The starting design was a 63-residue minibinder with three helices, modelled against the tellurite resistance protein TerB from Azohydromonas. Its third helix lay along the target and supplied most of the interface, with the second helix alongside.

Target sequence: MSTDRDTDTPEAMARLIALLIVADTKLDPRELAMLDELDAFGRIGIERTEFMRVASELCEELGERLQQRPWLTLSERALIEAELQTVRDPARRRLVARLGAAVITADGRVQDSERVLFDHLLLRWGLTRADVSQAVREDGAGRAS

Starting binder sequence: SIREEFRSLSRRERRRRLDEAYKNLMKAIEKNRKAGGKKRKKVLEANDEFLFYKLEFWDLEDQ

Along binder helix 3, L44 and N47 rested on target L38, L51 on target A101 and A102, F50 and K54 on target T105, and L55 on target R129 and V132. Binder W58 lay among target I104, T105, V110, R115 and F118. Salt bridges flanked this stretch, joining binder R40 to target D39 and binder D62 to target R115. On helix 2, Y22 hydrogen-bonded to the backbone of target A106, I29 met target M34 and E37, and R33 paired with that same glutamate. Helix 1 touched target R137 through I2.

All structures and effects on binding described here came from computation, and none was measured. Each variant was made by mutating the parent sequence, meaning the best binder design up to that point.

The first variant, L18V/Y22F, was expected to be a stronger binder than the starting design. Losing the hydroxyl at binder position 22 removed the hydrogen bond to target A106, and the phenyl ring lay against the target loop of A106, D107 and G108. Position 18 had no lasting target contact with either side chain. Ring packing may have helped, but the mutations were not separated here. Both entered the parent sequence.

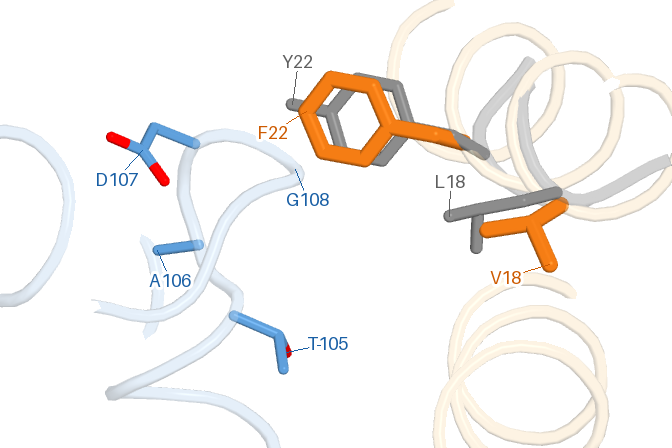
Y22F and L18V with target residues T105 to G108, showing old side chains in gray, new ones in orange and target residues in blue. Throughout, dashed lines are the polar contacts of just the one model drawn; a bond that most other predictions lack is treated as absent in the text.

I2S/R40Y/E49D was predicted to bind far more weakly and was dropped. Binder Y40 still touched target D39 and hydrogen-bonded to the backbone of target L38, but the salt bridge made by arginine was gone. D49 gained a salt bridge to target R137, while position 2 had no stable contact. Losing the charge pair with target D39 is a plausible cost, although any of the mutations could have contributed.

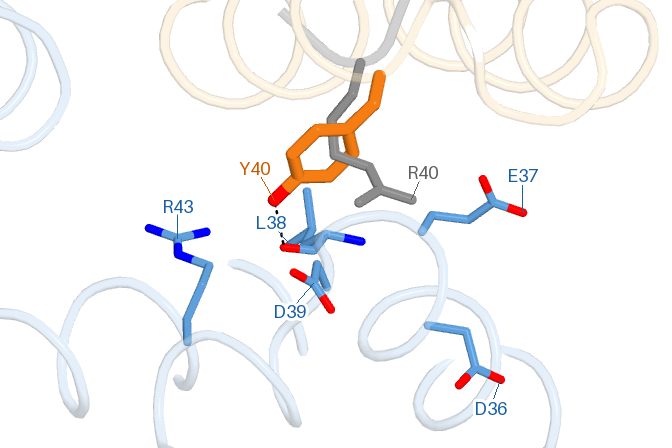
R40Y beside target E37, L38, D39 and R43.

With N47M/L55D, the expectation was a much weaker binder, so the parent sequence stayed. Binder N47 had touched target L38, and L55 had covered target V132. The variant could not be placed reliably, leaving no new contacts to interpret. Putting a short, charged aspartate against valine would be costly, which makes L55D a reasonable suspect.

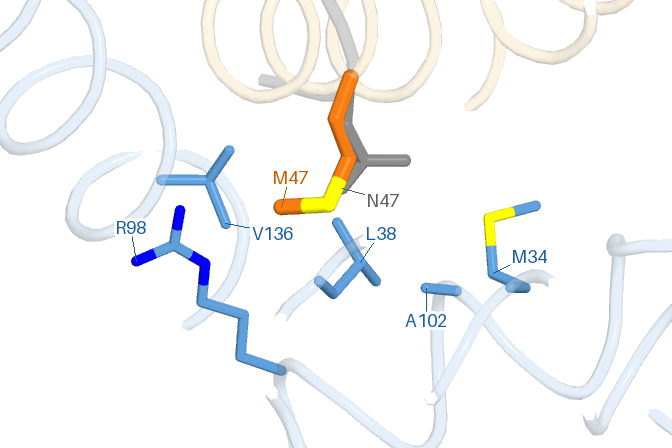
N47M with target M34, L38, R98 and A102.

R40Y/L51N was also expected to be a far weaker binder, and its position on the target was uncertain. It removed both the binder arginine that paired with target D39 and the leucine that covered target A101 and A102. Alanine side chains offer an amide no hydrogen-bond partners, so asparagine probably suited this patch poorly.

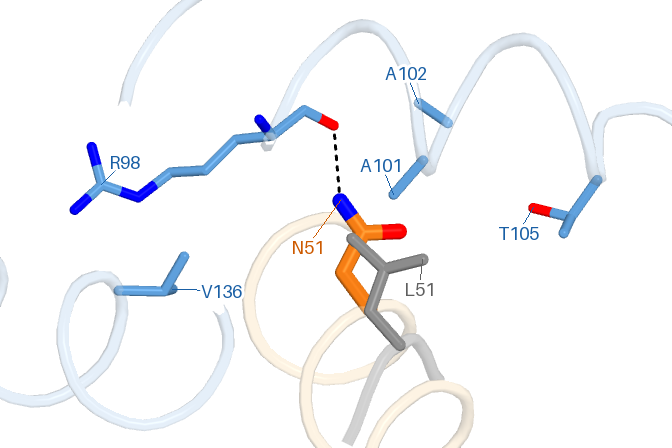
L51N near target R98, A101, A102 and T105.

K54M gave a stronger predicted binder and was carried forward. The binder lysine had lain against target T105 and hydrogen-bonded to the backbone of target G108. Methionine kept the T105 contact without that bond, and binder R15 came close to the similarly charged target R109. Because the mutation came alone, the gain belongs to it. A likely explanation is that methionine offers a long, flexible packing surface without the cost of drawing a charge partly out of water.

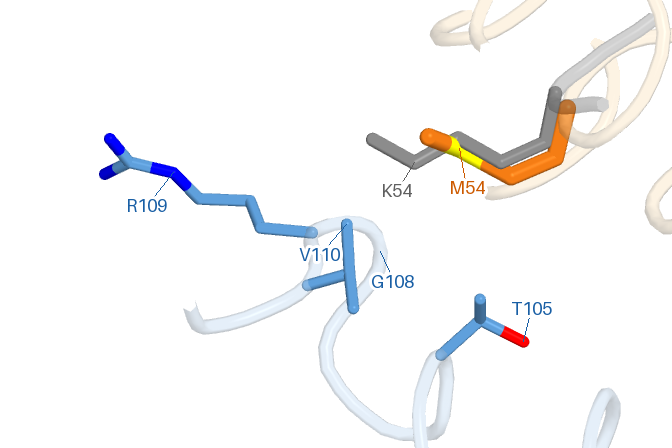
K54M beside target T105, G108, R109 and V110.

Predicted binding fell sharply with L51H/L55Q, which was discarded. In the parent sequence, L51 covered target A101 and A102, and L55 met target V132 and S133. No dependable arrangement emerged for the variant. Both replacements put polar groups in the middle of the binding face, where nonpolar side chains probably fitted better.

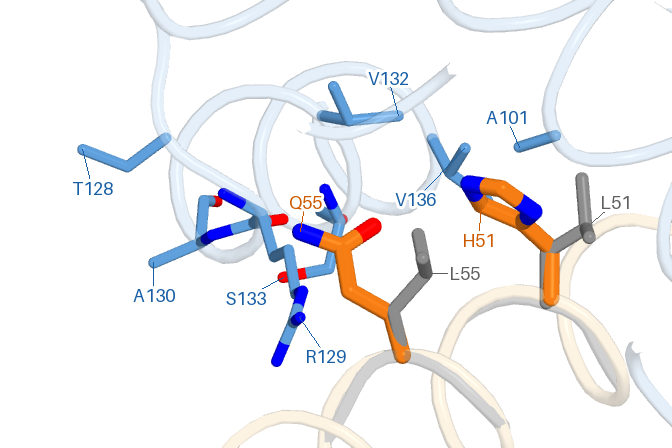
L51H/L55Q laid onto the earlier design's pose, with target A101, R129, V132 and S133.

R33L/D62R was expected to be a weaker binder and was not kept. Binder L33 still touched target E37 but could not form a salt bridge. At position 62, an aspartate paired with target R115 and R129 became a positive charge next to those arginines. New contacts from binder D48 to target S133 and A135 apparently did not offset these electrostatic costs, and binder W58 also lost its contact with target R129.

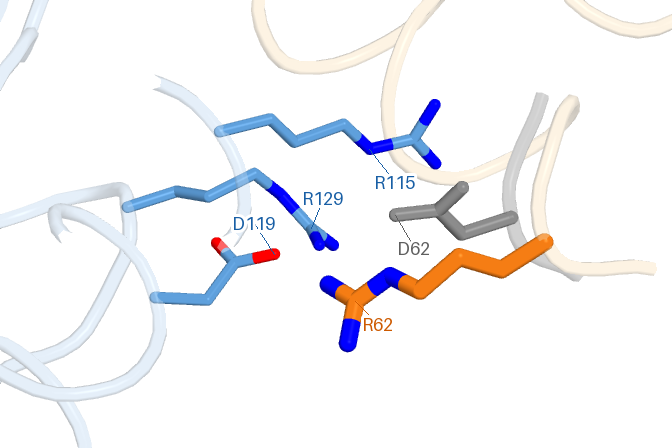
D62R with target R115, D119 and R129.

For I2K/R17V/N47H, the prediction was a stronger binder, and all three mutations joined the parent sequence. Neither K2 nor V17 made a persistent target contact. H47 retained the contact with target L38 and also reached target A102, which binder L51 no longer touched, while binder L25 settled against target M34. The larger histidine ring may have filled this site better than asparagine, though its effect was not isolated.

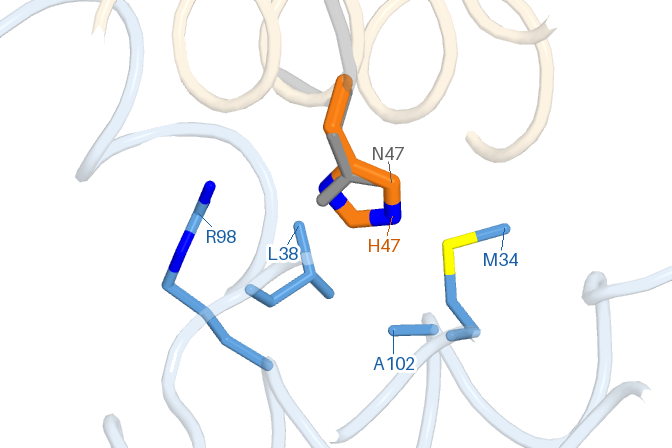
N47H among target M34, L38, R98 and A102.

I29P/F50H was expected to bind much more weakly and was set aside. Proline lost the contacts that binder I29 had made with target M34 and E37, and H50 kept target T105 but not G108. Other contacts rearranged: binder H47 gained target M34 and E37, while binder L25 lost M34 and binder F22 lost target A106. Proline cannot donate a backbone hydrogen bond, so it may have disturbed helix 2 as well as removing packing surface.

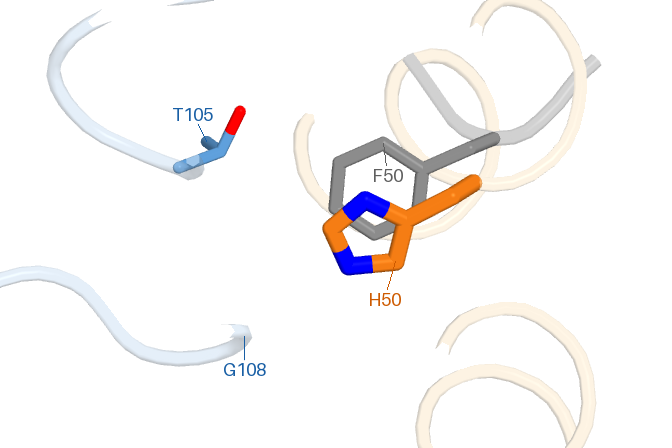
F50H next to target T105 and G108.

A far weaker binder was predicted for R33Q/L51R, leaving the parent sequence unchanged. Binder R33 had only grazed target E37 by this stage, whereas L51 sat against target R98 and A101. The variant had no trustworthy placement, but a long, positive side chain in a snug site beside target R98 seems the likelier source of trouble.

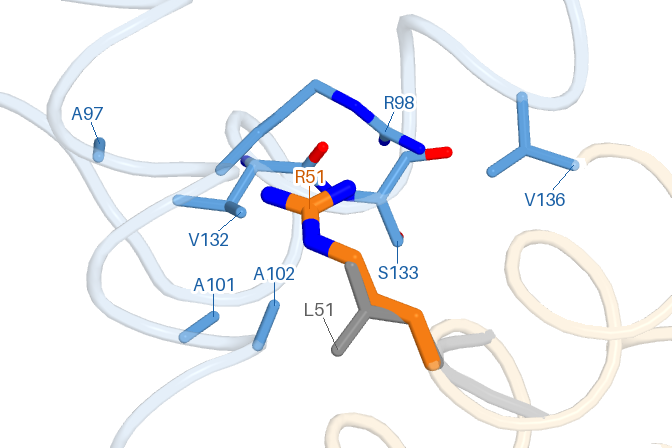
L51R laid onto the earlier design's pose, with target R98, A101, A102 and V132.

F22M/I29L was expected to be a much weaker binder and was rejected. Where binder F22 had spanned target A106 to G108, methionine touched only D107. L29 kept target E37 but lost M34, as did binder L25. Both replacements were hydrophobic, which suggests that side-chain shape mattered on helix 2 as well as nonpolar character.

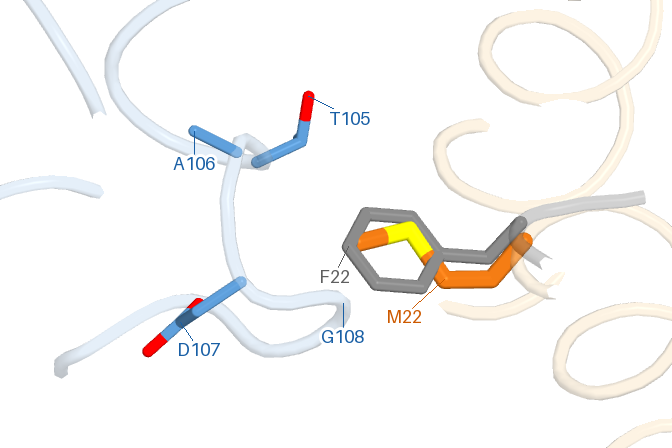
F22M against target T105, A106, D107 and G108.

F52M/L55M left predicted binding about the same and was not adopted. Binder position 52 only brushed the target with either residue. M55 kept the contact with target S133 and exchanged target V132 for R129. Position 55 thus appeared to tolerate another nonpolar side chain of similar size, in contrast to the variants that carried aspartate or glutamine there.

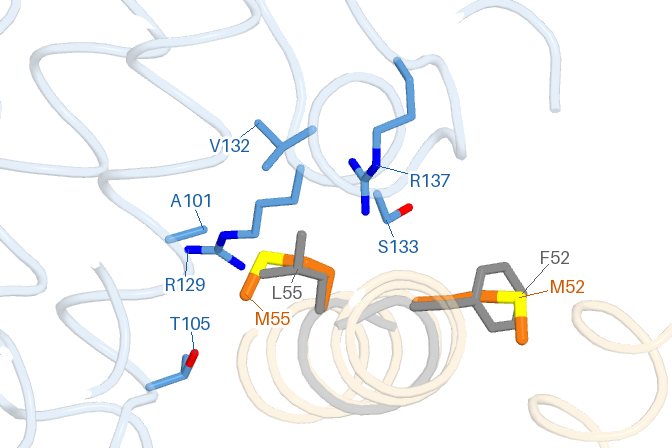
L55M and F52M with target R129, V132, S133 and R137.

I29T/R33G produced a large drop in expected binding and was discarded. Binder T29 touched target E37 but no longer M34, G33 made no lasting contact, and the salt bridge from binder R40 to target D39 disappeared. Threonine is branched like isoleucine but smaller and more polar, and glycine tends to destabilize helices. Either could have loosened this end of the interface.

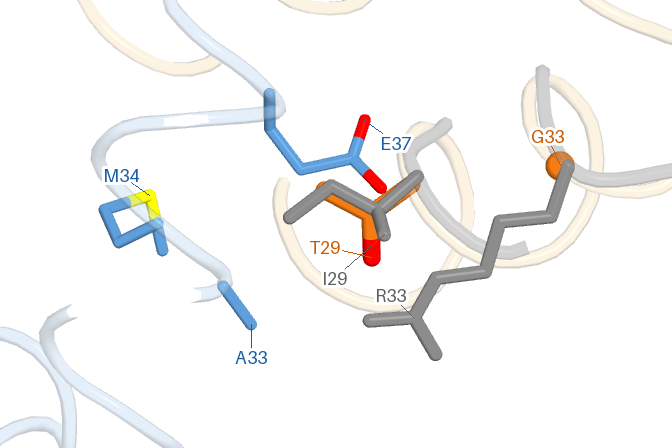
I29T/R33G opposite target A33, M34 and E37.

E56T/D59N was expected to be a stronger binder and became the new parent sequence. T56 made glancing contact with target S133, and N59 gave up the aspartate's salt bridge to target R129. These local changes do not explain the gain. It may have come from small adjustments elsewhere: binder R3 hydrogen-bonded to target S133, binder D48 met target A135, and binder W58 gained a backbone hydrogen bond to target R129.

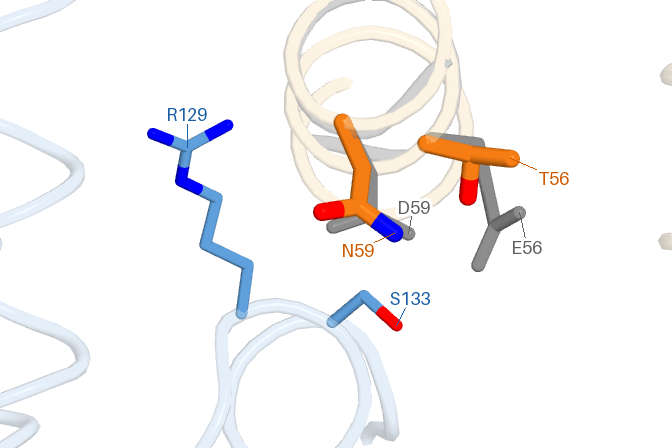
D59N and E56T near target R129 and S133.

The variant F22W/I29R/D48L was predicted to be a far weaker binder, and no reliable complex emerged. It enlarged the ring lying on the target's A106 to G108 loop, put a charge where isoleucine had met target M34, and removed a salt bridge between binder D48 and target R98. Each is a possible cause, and none of the mutations was kept.

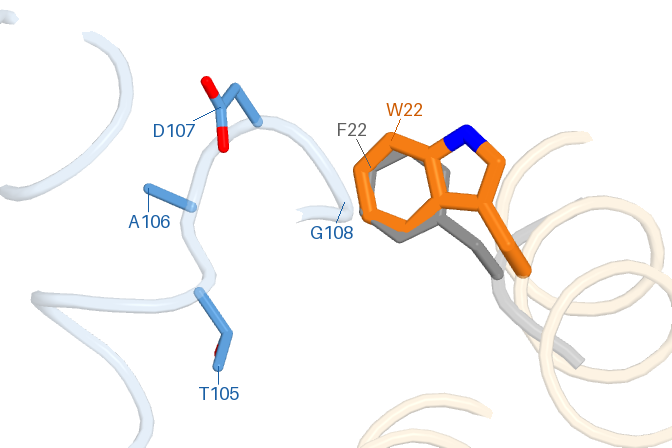
F22W beside target residues T105 to G108.

L25R/R40Q/D48L was likewise expected to bind far more weakly and was dropped. In the parent sequence, L25 lay against target M34, while R40 and D48 paired with target D39 and R98, respectively. With the variant's placement unresolved, one can only infer that adding charge at a nonpolar contact and removing it from the salt bridges made a poor match.

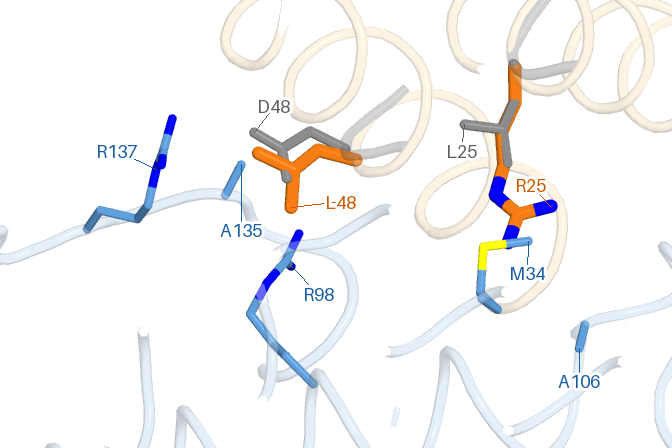
D48L and L25R laid onto the earlier design's pose, with target M34, R98 and A135.

W58Q/D62Q gave a much weaker predicted binder, and the parent sequence was retained. Binder W58 had nestled among target I104, V110, R115, F118, D119 and R129, of which glutamine reached only V110 and R129. Q62 made faint contacts in place of the salt bridges to target R115 and R129. Losing the broad indole surface and the neighboring negative charge probably both mattered, though their shares are unknown.

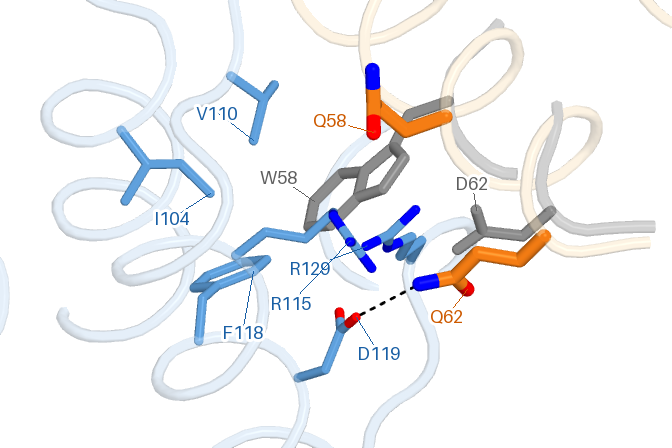
W58Q/D62Q with target I104, V110, R115, F118, D119 and R129.

R3T/H47D/M54I was expected to be a far weaker binder and was not carried forward. Binder T3 lost the hydrogen bond to target S133, and D47 kept target L38 but lost A102. I54 retained target T105 and V110 and added R109, while binder L25 came away from target M34. A carboxylate against the target's leucine is a plausible penalty, but the other mutations cannot be excluded.

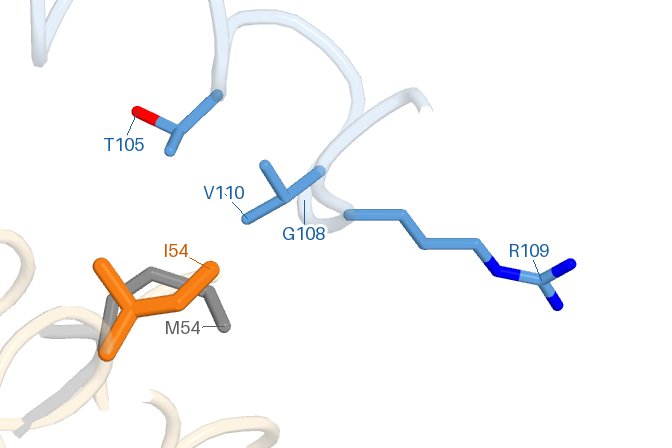
M54I beside target T105, G108, R109 and V110.

F22Y was expected to be about as strong a binder as the parent sequence, which kept F22. Tyrosine restored the hydrogen bond to the backbone of target A106 and preserved the packing across A106 to G108. The hydroxyl therefore seemed to matter little in this background, a reason not to credit the gain from L18V/Y22F to its removal alone.

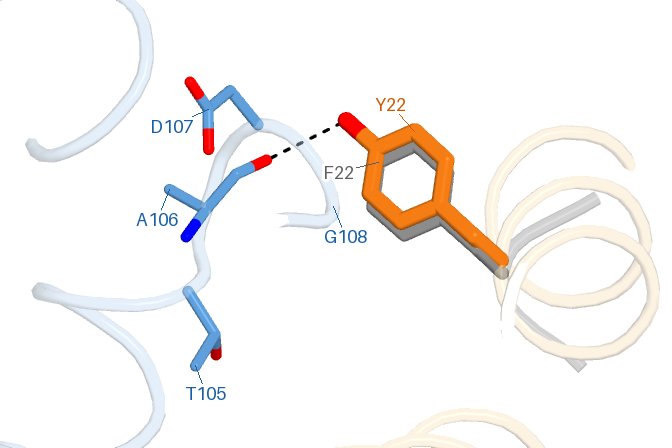
F22Y against target T105, A106, D107 and G108.

The best design overall carried I2K/R17V/L18V/Y22F/N47H/K54M/E56T/D59N. It was expected to be a far stronger binder than the starting design, and its interface was predicted with confidence.

Final binder sequence: SKREEFRSLSRRERRRVVDEAFKNLMKAIEKNRKAGGKKRKKVLEAHDEFLFYMLTFWNLEDQ

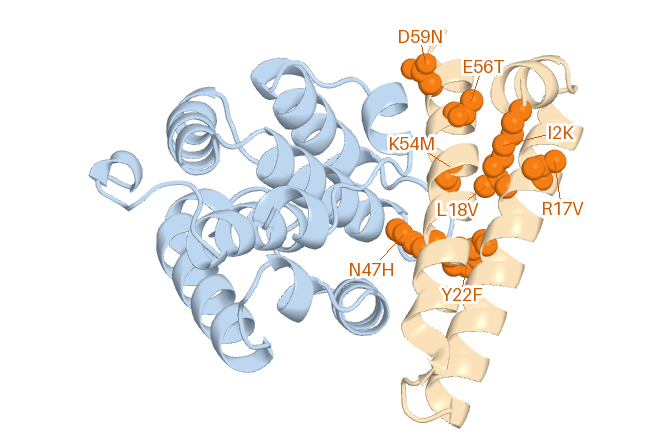
The whole final complex, with the target in pale blue, the binder in pale orange and side chains that differ from the start as orange spheres.

For this target, the predictions favored a largely nonpolar stripe along binder helix 3. It comprised leucine at 51 against target A101, leucine or methionine at 55 near target V132 and S133, phenylalanine at 50 over target T105, and tryptophan at 58 among target I104, V110 and F118. Methionine in place of lysine at 54 was the only gain traced to a single mutation. Histidine at 47, bridging target L38 and A102, was favored as part of a group.

On helix 2, the predictions favored particular shapes: phenylalanine or tyrosine at 22 on the target's A106 to G108 loop, and L25 and I29 against target M34. Around these contacts they favored complementary charges, with binder R40 facing target D39, binder D48 facing target R98, and binder D62 facing target R115 and R129. Not every salt bridge was needed, since the one at binder position 59 was lost in an improved variant.

The changes to avoid, inferred from variants with several mutations, were polar or charged residues at binder positions 51 and 55, a smaller polar residue at 58, aspartate at 47, replacement of I29, proline or glycine in helix 2, and removal or reversal of the charges at 40, 48 and 62.